The binder covers a largely helical surface of a DUF1798 family protein from Pontibacillus, where aromatic and aliphatic side chains lie among charged ones and adjoining loops. It is a 63-residue minibinder that meets this surface with its first and third helices. All structures here are predicted, and each swap's effect on binding is judged by computer, not measured.

Target sequence: MNGLESTVQQLSLEMKEQVDTLYDRFFSQEGKPEVNDRTFFTYMKEETNPIFDLNNRWAGAVEEFLAAYPGGPVYPPQIKNTKENMELVILHSYYIDVPKKRYMELYQSIHYVVNQVLDKYVEVQGSNQ

Starting binder sequence: MTDREEKKILLKFLLGLMKDSEDARKEFERKRDEAIRESASPEEALEEIVLAAMRILKKLENQ

Backbone model:
Amino acid sequence: MNGLESTVQQLSLEMKEQVDTLYDRFFSQEGKPEVNDRTFFTYMKEETNPIFDLNNRWAGAVEEFLAAYPGGPVYPPQIKNTKENMELVILHSYYIDVPKKRYMELYQSIHYVVNQVLDKYVEVQGSNQ
Amino acid sequence: MTDREEKKILLKFLLGLMKDSEDARKEFERKRDEAIRESASPEEALEEIVLAAMRILKKLENQ
């Protein structure tokens, strides 16, 4: 297994774990941090910056993976869209509320695409490379 | 990701939520201009601008 493929698998599994953690946070109605003082930015750095970093690394690794193994069924525009949907889910879980129906749409879309990436990873692993 | 990049992502999102409230946008513009004028650095200005946007949206939520 080469480094890119192992990285895609690892980051995709981490994305699924993180989006489920974000889902649990959103639906538990956990309190959002106070926004009226600069400790807010310490909170952002400690709580959400690592999740944004994971999302950036995932999208980059998957885009490289799809360039190496073209032909679908998942394509780069879906990766860009999922990166944006994950950004929204982070913000809605930590900072800004949104209707539950809209949150569920974002959550389901993220899982759909991440699962397609993992399915493609499995297919590539089944080929002799 | 840098702290600055995360703040910019949040700010962009907050501004999108204000688009439908003329009063919120006008208040934000005043606070933004004040922050730029009074802050010692671009980093301090960005922090003040984000806080202003969050406070404005919190007021709208509580009305």
């Amino acid at each position: 297994m080469n480094g890119l493929e192992s990285t895609v698998q690892q980051l995709s599994l981490e994305m699924k774990e993180q989006v489920d953690t974000l889902y649990d946070r959103f639906f538990s109605q956990e309190g959002k941090p106070e926004v009226n003082d600069r400790t807010f930015f310490t909170y952002m750095k400690e709580e959400t910056n690592p999740i944004f970093d994971l999302n950036n690394r995932w999208a980059g690794a998957v885009e490289e993976f799809l360039a190496a193994y073209p032909g679908g069924p998942v394509y780069p525009p879906q990766i860009k869209n999922t990166k944006e949907n994950m950004e929204l889910v982070i913000l809605h879980s930590y900072y800004i509320d949104v209707p539950k129906k809209r949150y569920m749409e974002l959550y389901q879309s993220i899982h759909y695409v991440v699962n397609q990436v993992l399915d493609k990873y499995v297919e590539v692993q089944g080929s002799n490379q | 990701m840098t702290d600055r990049e995360e703040k910019k992502i949040l700010l962009k999102f907050l501004l999108g939520l204000m688009k439908d409230s003329e009063d919120a946008r006008k208040e934000f513009e005043r606070k933004r201009d004040e922050a730029i004028r009074e802050s010692a650095s671009p980093e301090e200005a960005l922090e003040e601008i984000v806080l202003a946007a969050m406070r404005i949206l919190k007021k709208l939520e509580n009305q």

Each design makes one or more swaps in the incumbent, the best binder so far, beginning with this starting sequence.

## Design 1

Problem: Asp3, in the binder's first helix, rests against target Lys45. What does D3H do?

Solution: Predicted binding is much weaker, and no reliable bound arrangement emerges. A negative charge beside the lysine may help position this end of the helix.

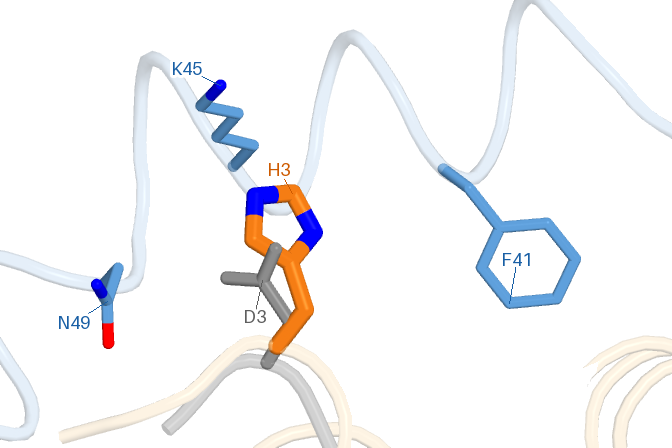
D3H near target Phe41, Lys45 and Asn49, with the old side chain gray, the new one orange and target residues blue. Dashes in these pictures mark polar contacts in a single prediction; a bond that most other predictions lack is treated as absent in the text.

## Design 2

Problem: Binder Glu47 and Glu48, in the third helix, both form salt bridges with target Arg38, and Glu47 also touches target Phe41. How does E47W+E48S fare?

Solution: The modelled interface deteriorates sharply, leaving the binder's placement uncertain. Removing both acidic partners of the arginine is a plausible cause, though the swaps' effects cannot be separated.

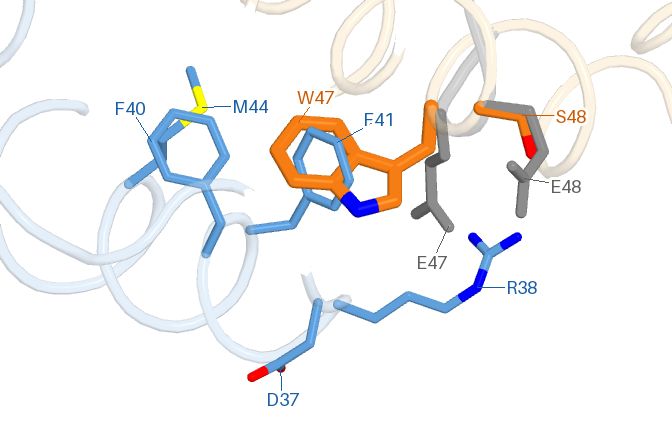
E47W+E48S overlaid on the incumbent's pose, near target Arg38, Phe40 and Phe41.

## Design 3

Problem: Binder Asp3 contacts target Lys45, while Lys58, in the binder's third helix, only grazes target Val35. What follows from D3P+K58L?

Solution: The pair is strongly disfavored by the calculation, which finds no dependable docking. Losing Asp3 may again be responsible, but neither swap is tested alone.

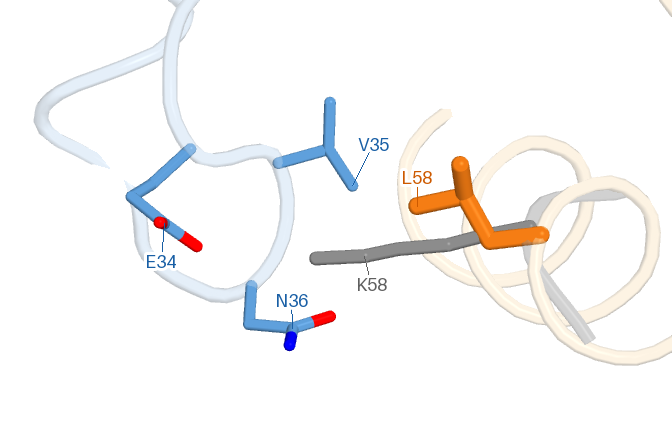
K58L overlaid on the incumbent's pose, near target Glu34, Val35 and Asn36.

## Design 4

Problem: Lys7, in the binder's first helix, lies against target Phe41. What happens with K7A?

Solution: Predicted binding is far weaker, and the binder cannot be placed with confidence. Lysine's long hydrocarbon stem probably covers the aromatic ring in a way alanine cannot. The starting binder remains the incumbent.

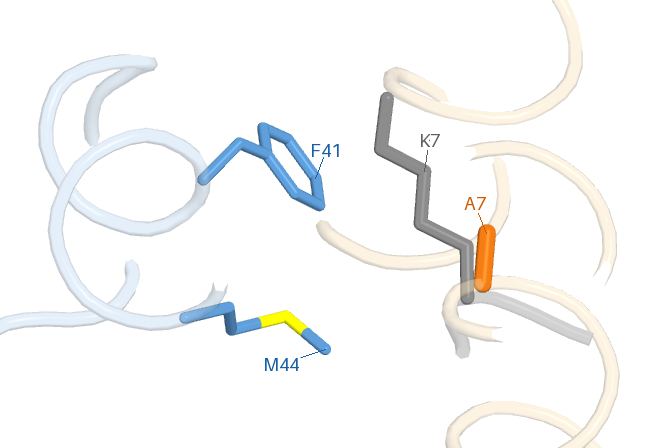
K7A overlaid on the incumbent's pose, near target Phe41 and Met44.

## Design 5

Problem: Glu6, in the binder's first helix, touches target Met44, Asn49 and Phe52 and hydrogen-bonds to Thr48 and Asn49. What is the effect of E6F?

Solution: The modelled interface improves, and this design becomes the incumbent. Phe6 sits against target Met44, Lys45 and Phe52, suggesting that nonpolar packing here is worth more than the lost hydrogen bonds.

Other contacts shift too. Binder Asp3 gains a salt bridge with target Lys45, and binder Leu10 trades target Phe40 for Phe41 and Tyr95. Binder Leu14 and Met54 lose touch with target Ile96.

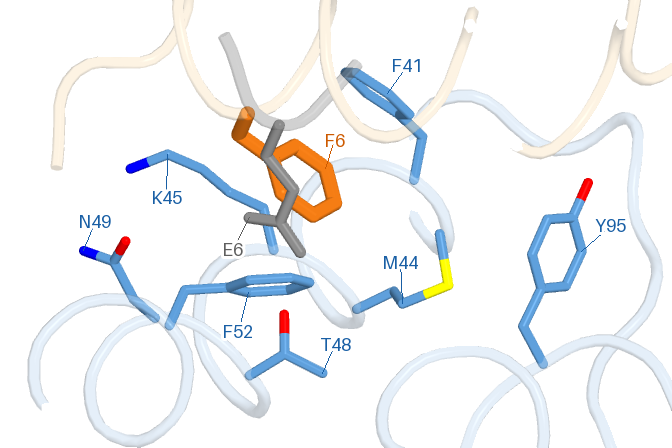
E6F among target Met44, Lys45, Thr48, Asn49 and Phe52.

## Design 6

Problem: Leu10, midway along the binder's first helix, contacts target Phe41 and Tyr95. How does L10F compare?

Solution: The swap is computed to be unfavorable. Phe10 meets target Phe41, Met44 and Leu91, and binder Leu17 reaches target Tyr95. However, binder Phe13 and Leu17 leave target Ile96, and binder Lys58 loses a salt bridge with target Glu34. The bulkier ring may fit only by displacing its neighbors.

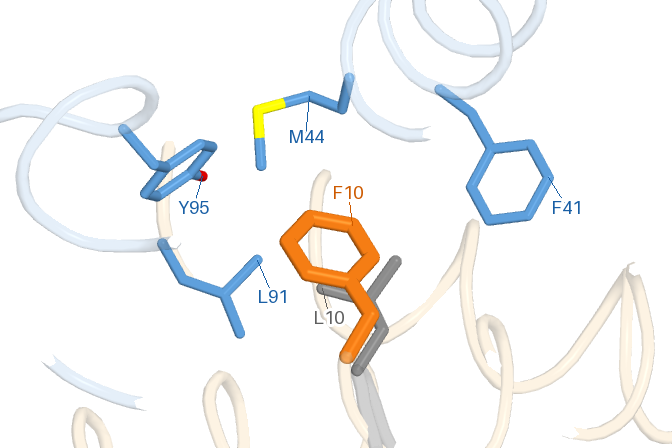
L10F among target Phe41, Met44, Leu91 and Tyr95.

## Design 7

Problem: One helical turn farther on, binder Leu14 leans on target Tyr95. What does L14F do?

Solution: Predicted binding is weaker. Phe14 touches target Tyr95 and Ile96, but binder Leu10 and Phe13 both lose Tyr95, and binder Met54 loses target Phe41. The larger side chain seems to gain its contact at the expense of the surrounding packing.

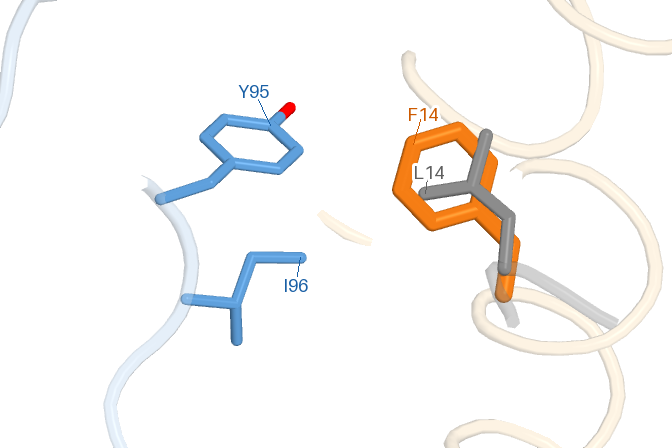
L14F beside target Tyr95 and Ile96.

## Design 8

Problem: In the incumbent, binder Lys58 forms a salt bridge with Glu34 in a target loop. What comes of K58Y?

Solution: The modelled interface is about as good as before, so the incumbent stays. Tyr58 rests on target Asn36 instead. Either this offsets the lost salt bridge, or neither contact contributes much.

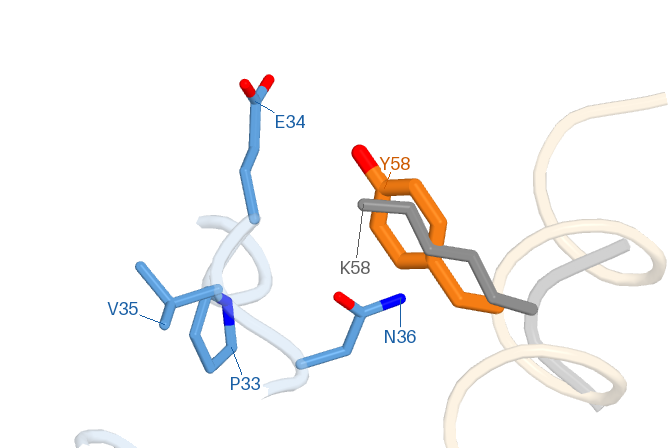
K58Y beside target Pro33, Glu34, Val35 and Asn36.

## Design 9

Problem: Binder Phe6 contacts target Met44, Lys45 and Phe52, and binder Leu14 contacts target Tyr95. How does F6W+L14A fare?

Solution: The pair is disfavored by the calculation. Trp6 keeps the old partners and adds target Phe41 and a hydrogen bond to Thr48, while Ala14 makes no lasting contact. Among other shifts, binder Lys12 switches from target Glu84 to Glu87, and binder Lys58 loses its salt bridge. Losing the leucine's packing may outweigh the gains, or tryptophan may be too large.

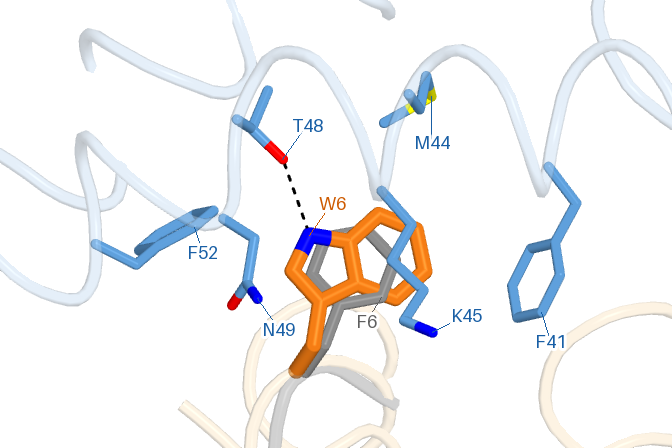
F6W among target Phe41, Met44, Lys45, Thr48 and Phe52.

## Design 10

Problem: Leu17, in the binder's first helix, sits against Ile96 in a target loop. What happens with L17D?

Solution: The modelled interface deteriorates greatly. Asp17 hardly reaches Ile96, and binder Ile9, Leu10 and Lys12 lose target Glu87, Tyr95 and Glu84, respectively. A short, charged side chain is a poor partner for isoleucine, and the mismatch appears to loosen contacts along the helix.

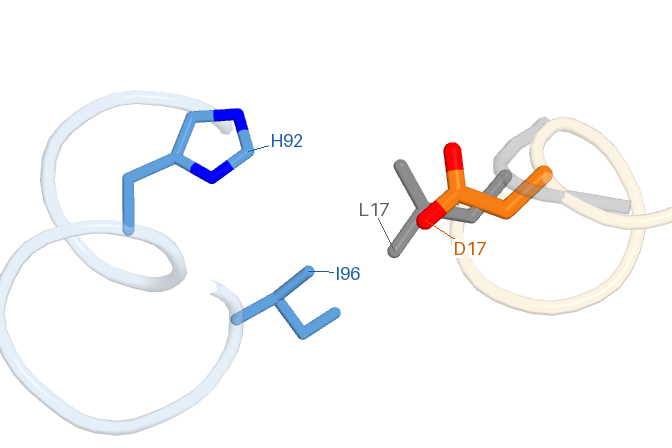
L17D beside target His92 and Ile96.

## Design 11

Problem: Arg55, in the incumbent's third helix, has no persistent contact with the target. What does R55Y do?

Solution: Predicted binding is essentially unchanged, and the swap is not kept. Tyr55 finds no stable partner either, which probably explains the indifference. Binder Lys12 moves from target Glu84 to Glu87, and binder Lys58 releases target Glu34, at no evident net cost.

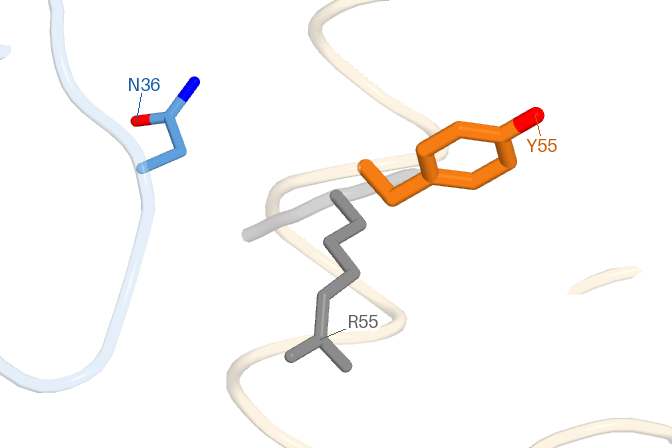
R55Y near target Asn36.

## Design 12

Problem: Met1, in the binder's opening loop, touches target Phe52 and makes a backbone hydrogen bond to Asp53. Glu61, in the binder's third helix, has no regular target partner. What follows from M1I+E61R?

Solution: The pair is computed to be favorable, and both swaps are carried forward. Ile1 keeps target Phe52, with its backbone now bonding to Asn49, while Arg61 lies against target Ile96. Branched packing at one end or arginine's long reach at the other could help, but neither can be credited alone.

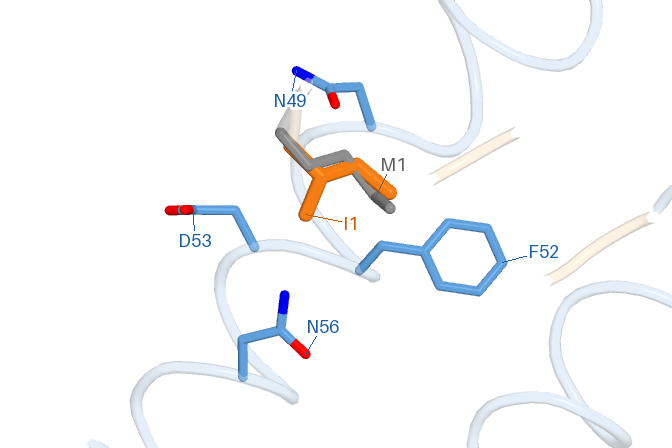
M1I near target Asn49, Phe52, Asp53 and Asn56.

## Design 13

Problem: Lys12, in the binder's first helix, forms a salt bridge with target Glu84. How does K12R compare?

Solution: The swap is computed to be roughly neutral, and lysine stays. Arg12 pairs with target Glu87 instead, suggesting that either positive side chain serves beside these acidic residues.

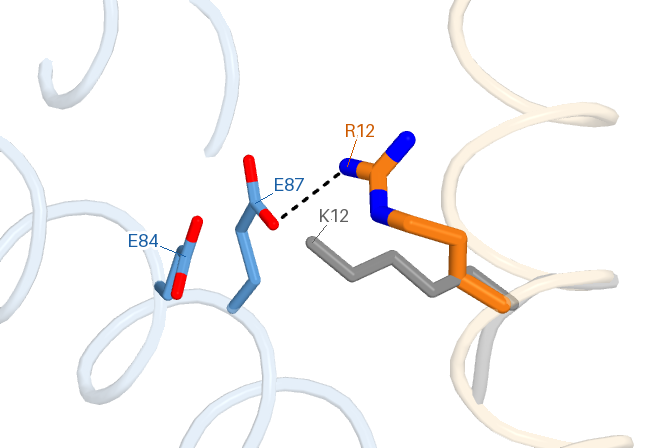
K12R beside target Glu84 and Glu87.

## Design 14

Problem: Binder Ile1 rests on target Phe52, with its backbone hydrogen-bonded to target Asn49. What is the effect of I1T?

Solution: Predicted binding is weaker. Thr1 keeps the backbone bond and adds hydrogen bonds to target Asp53 and Asn56, but gives up Phe52. Polar bonds that compete with water may not repay the lost nonpolar contact.

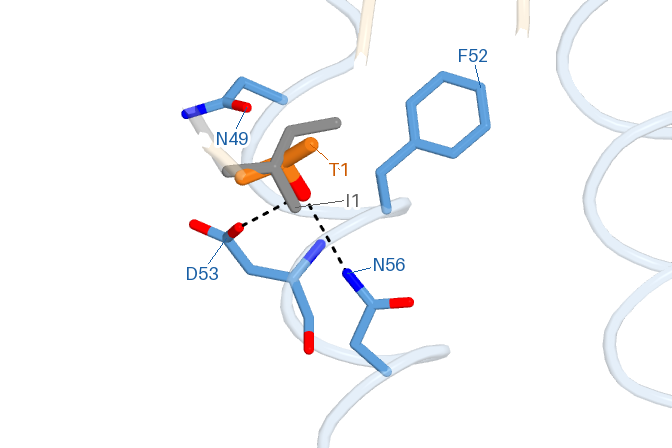
I1T near target Asn49, Phe52, Asp53 and Asn56.

## Design 15

Problem: With binder Ile1 still contacting target Phe52 and Asn49, what does I1Y do?

Solution: The swap is heavily disfavored by the calculation. Tyr1 retains those contacts, touches target Asn56 and hydrogen-bonds to target Glu87, so the contacts do not explain the large loss.

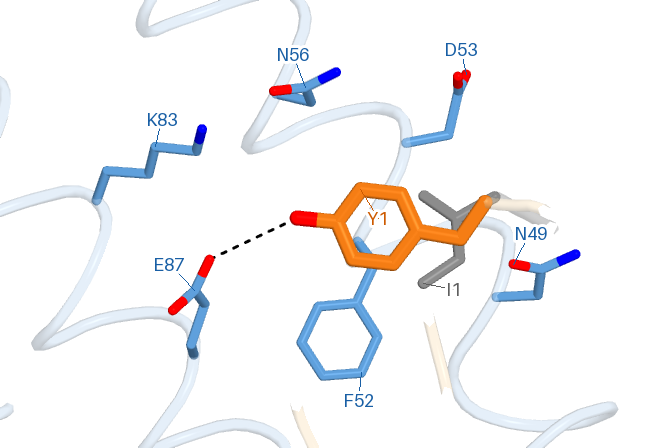
I1Y near target Asn49, Phe52, Asn56 and Glu87.

## Design 16

Problem: Binder Lys12 pairs with target Glu84, and binder Arg61 touches target Ile96. How does K12F+R61V fare?

Solution: The modelled interface deteriorates. Neither Phe12 nor Val61 holds a contact with the target. Phenylalanine cannot form the salt bridge and valine is probably too short to reach Ile96, so either loss, or both, could be responsible.

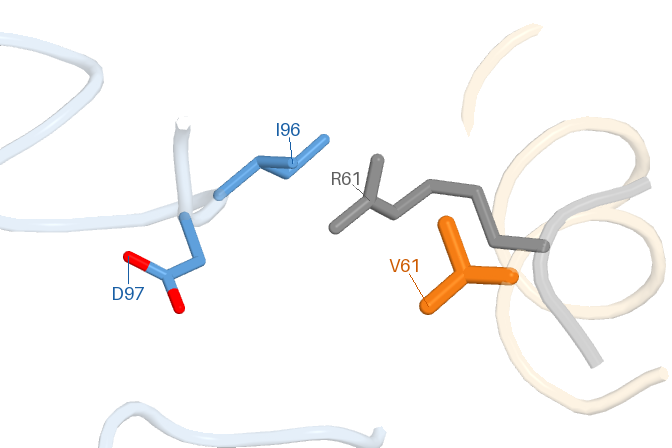
R61V near target Ile96 and Asp97.

## Design 17

Problem: Leu51, in the binder's third helix, lies against target Asp37 and Arg38. What happens with L51F?

Solution: Predicted binding is stronger, making this design the incumbent. Phe51 keeps those partners and also reaches target Phe41. The ring likely adds aromatic packing where there is room for it.

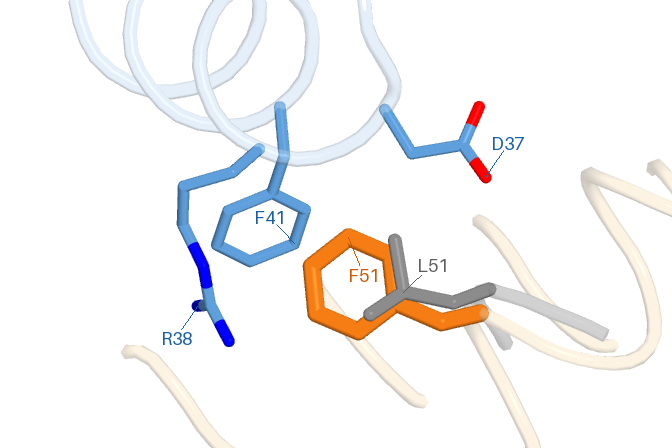
L51F beside target Asp37, Arg38 and Phe41.

## Design 18

Problem: In this incumbent, binder Ile1 touches target Phe52 and Asp53, and its backbone bonds to target Asn49. What does I1Y do in this setting?

Solution: The swap is computed to be unfavorable, though by less than before. Tyr1 preserves those contacts and adds target Asn56. Again the contacts offer no clear reason, although the large ring may be awkward to accommodate.

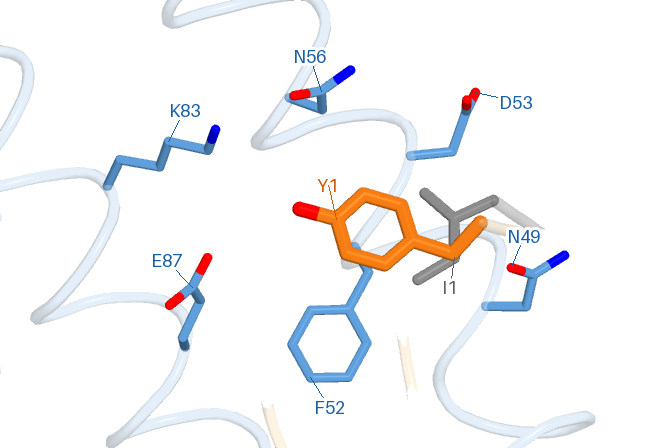
I1Y near target Asn49, Phe52, Asp53 and Asn56.

## What the predictions favor

The best overall is Design 17, which carries M1I+E6F+L51F+E61R. Its interface is modelled with confidence, and its predicted binding is far stronger than that of the starting binder.

Final binder sequence: ITDREFKKILLKFLLGLMKDSEDARKEFERKRDEAIRESASPEEALEEIVFAAMRILKKLRNQ

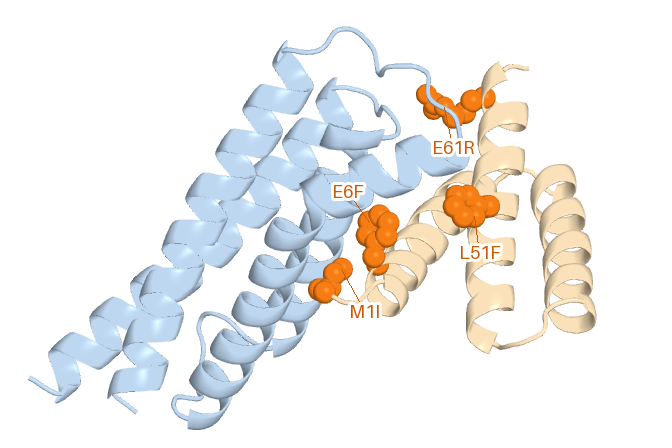
The final complex, with the target pale blue, the binder pale orange and side chains that differ from the start as orange spheres.

The predictions favor a nonpolar stripe along the binder's first helix. An aromatic Phe6 covers target Phe41, Met44, Lys45 and Phe52, while binder Leu10, Phe13, Leu14 and Leu17 together cover target Leu88, Leu91, His92, Tyr95 and Ile96. The preferred size depends on the site: leucine is favored over phenylalanine at binder positions 10 and 14, but phenylalanine over leucine at 51. At position 1, isoleucine against target Phe52 is favored over threonine or tyrosine.

Around this core, the favored binder matches the target's charges, with Asp3 facing target Lys45, Glu47 facing target Arg38, and lysine or arginine at 12 facing target Glu84 or Glu87. Long side chains at binder positions 7 and 61 reach target Phe41 and Ile96, respectively. Positions 55 and 58 accept tyrosine with little predicted effect.

The calculations argue against removing Asp3 or the acidic pair at 47 and 48, trimming Lys7 to alanine, or placing aspartate at 17. They also disfavor extra bulk at 10 and 14, where new contacts appear to come at the cost of the neighbors' packing.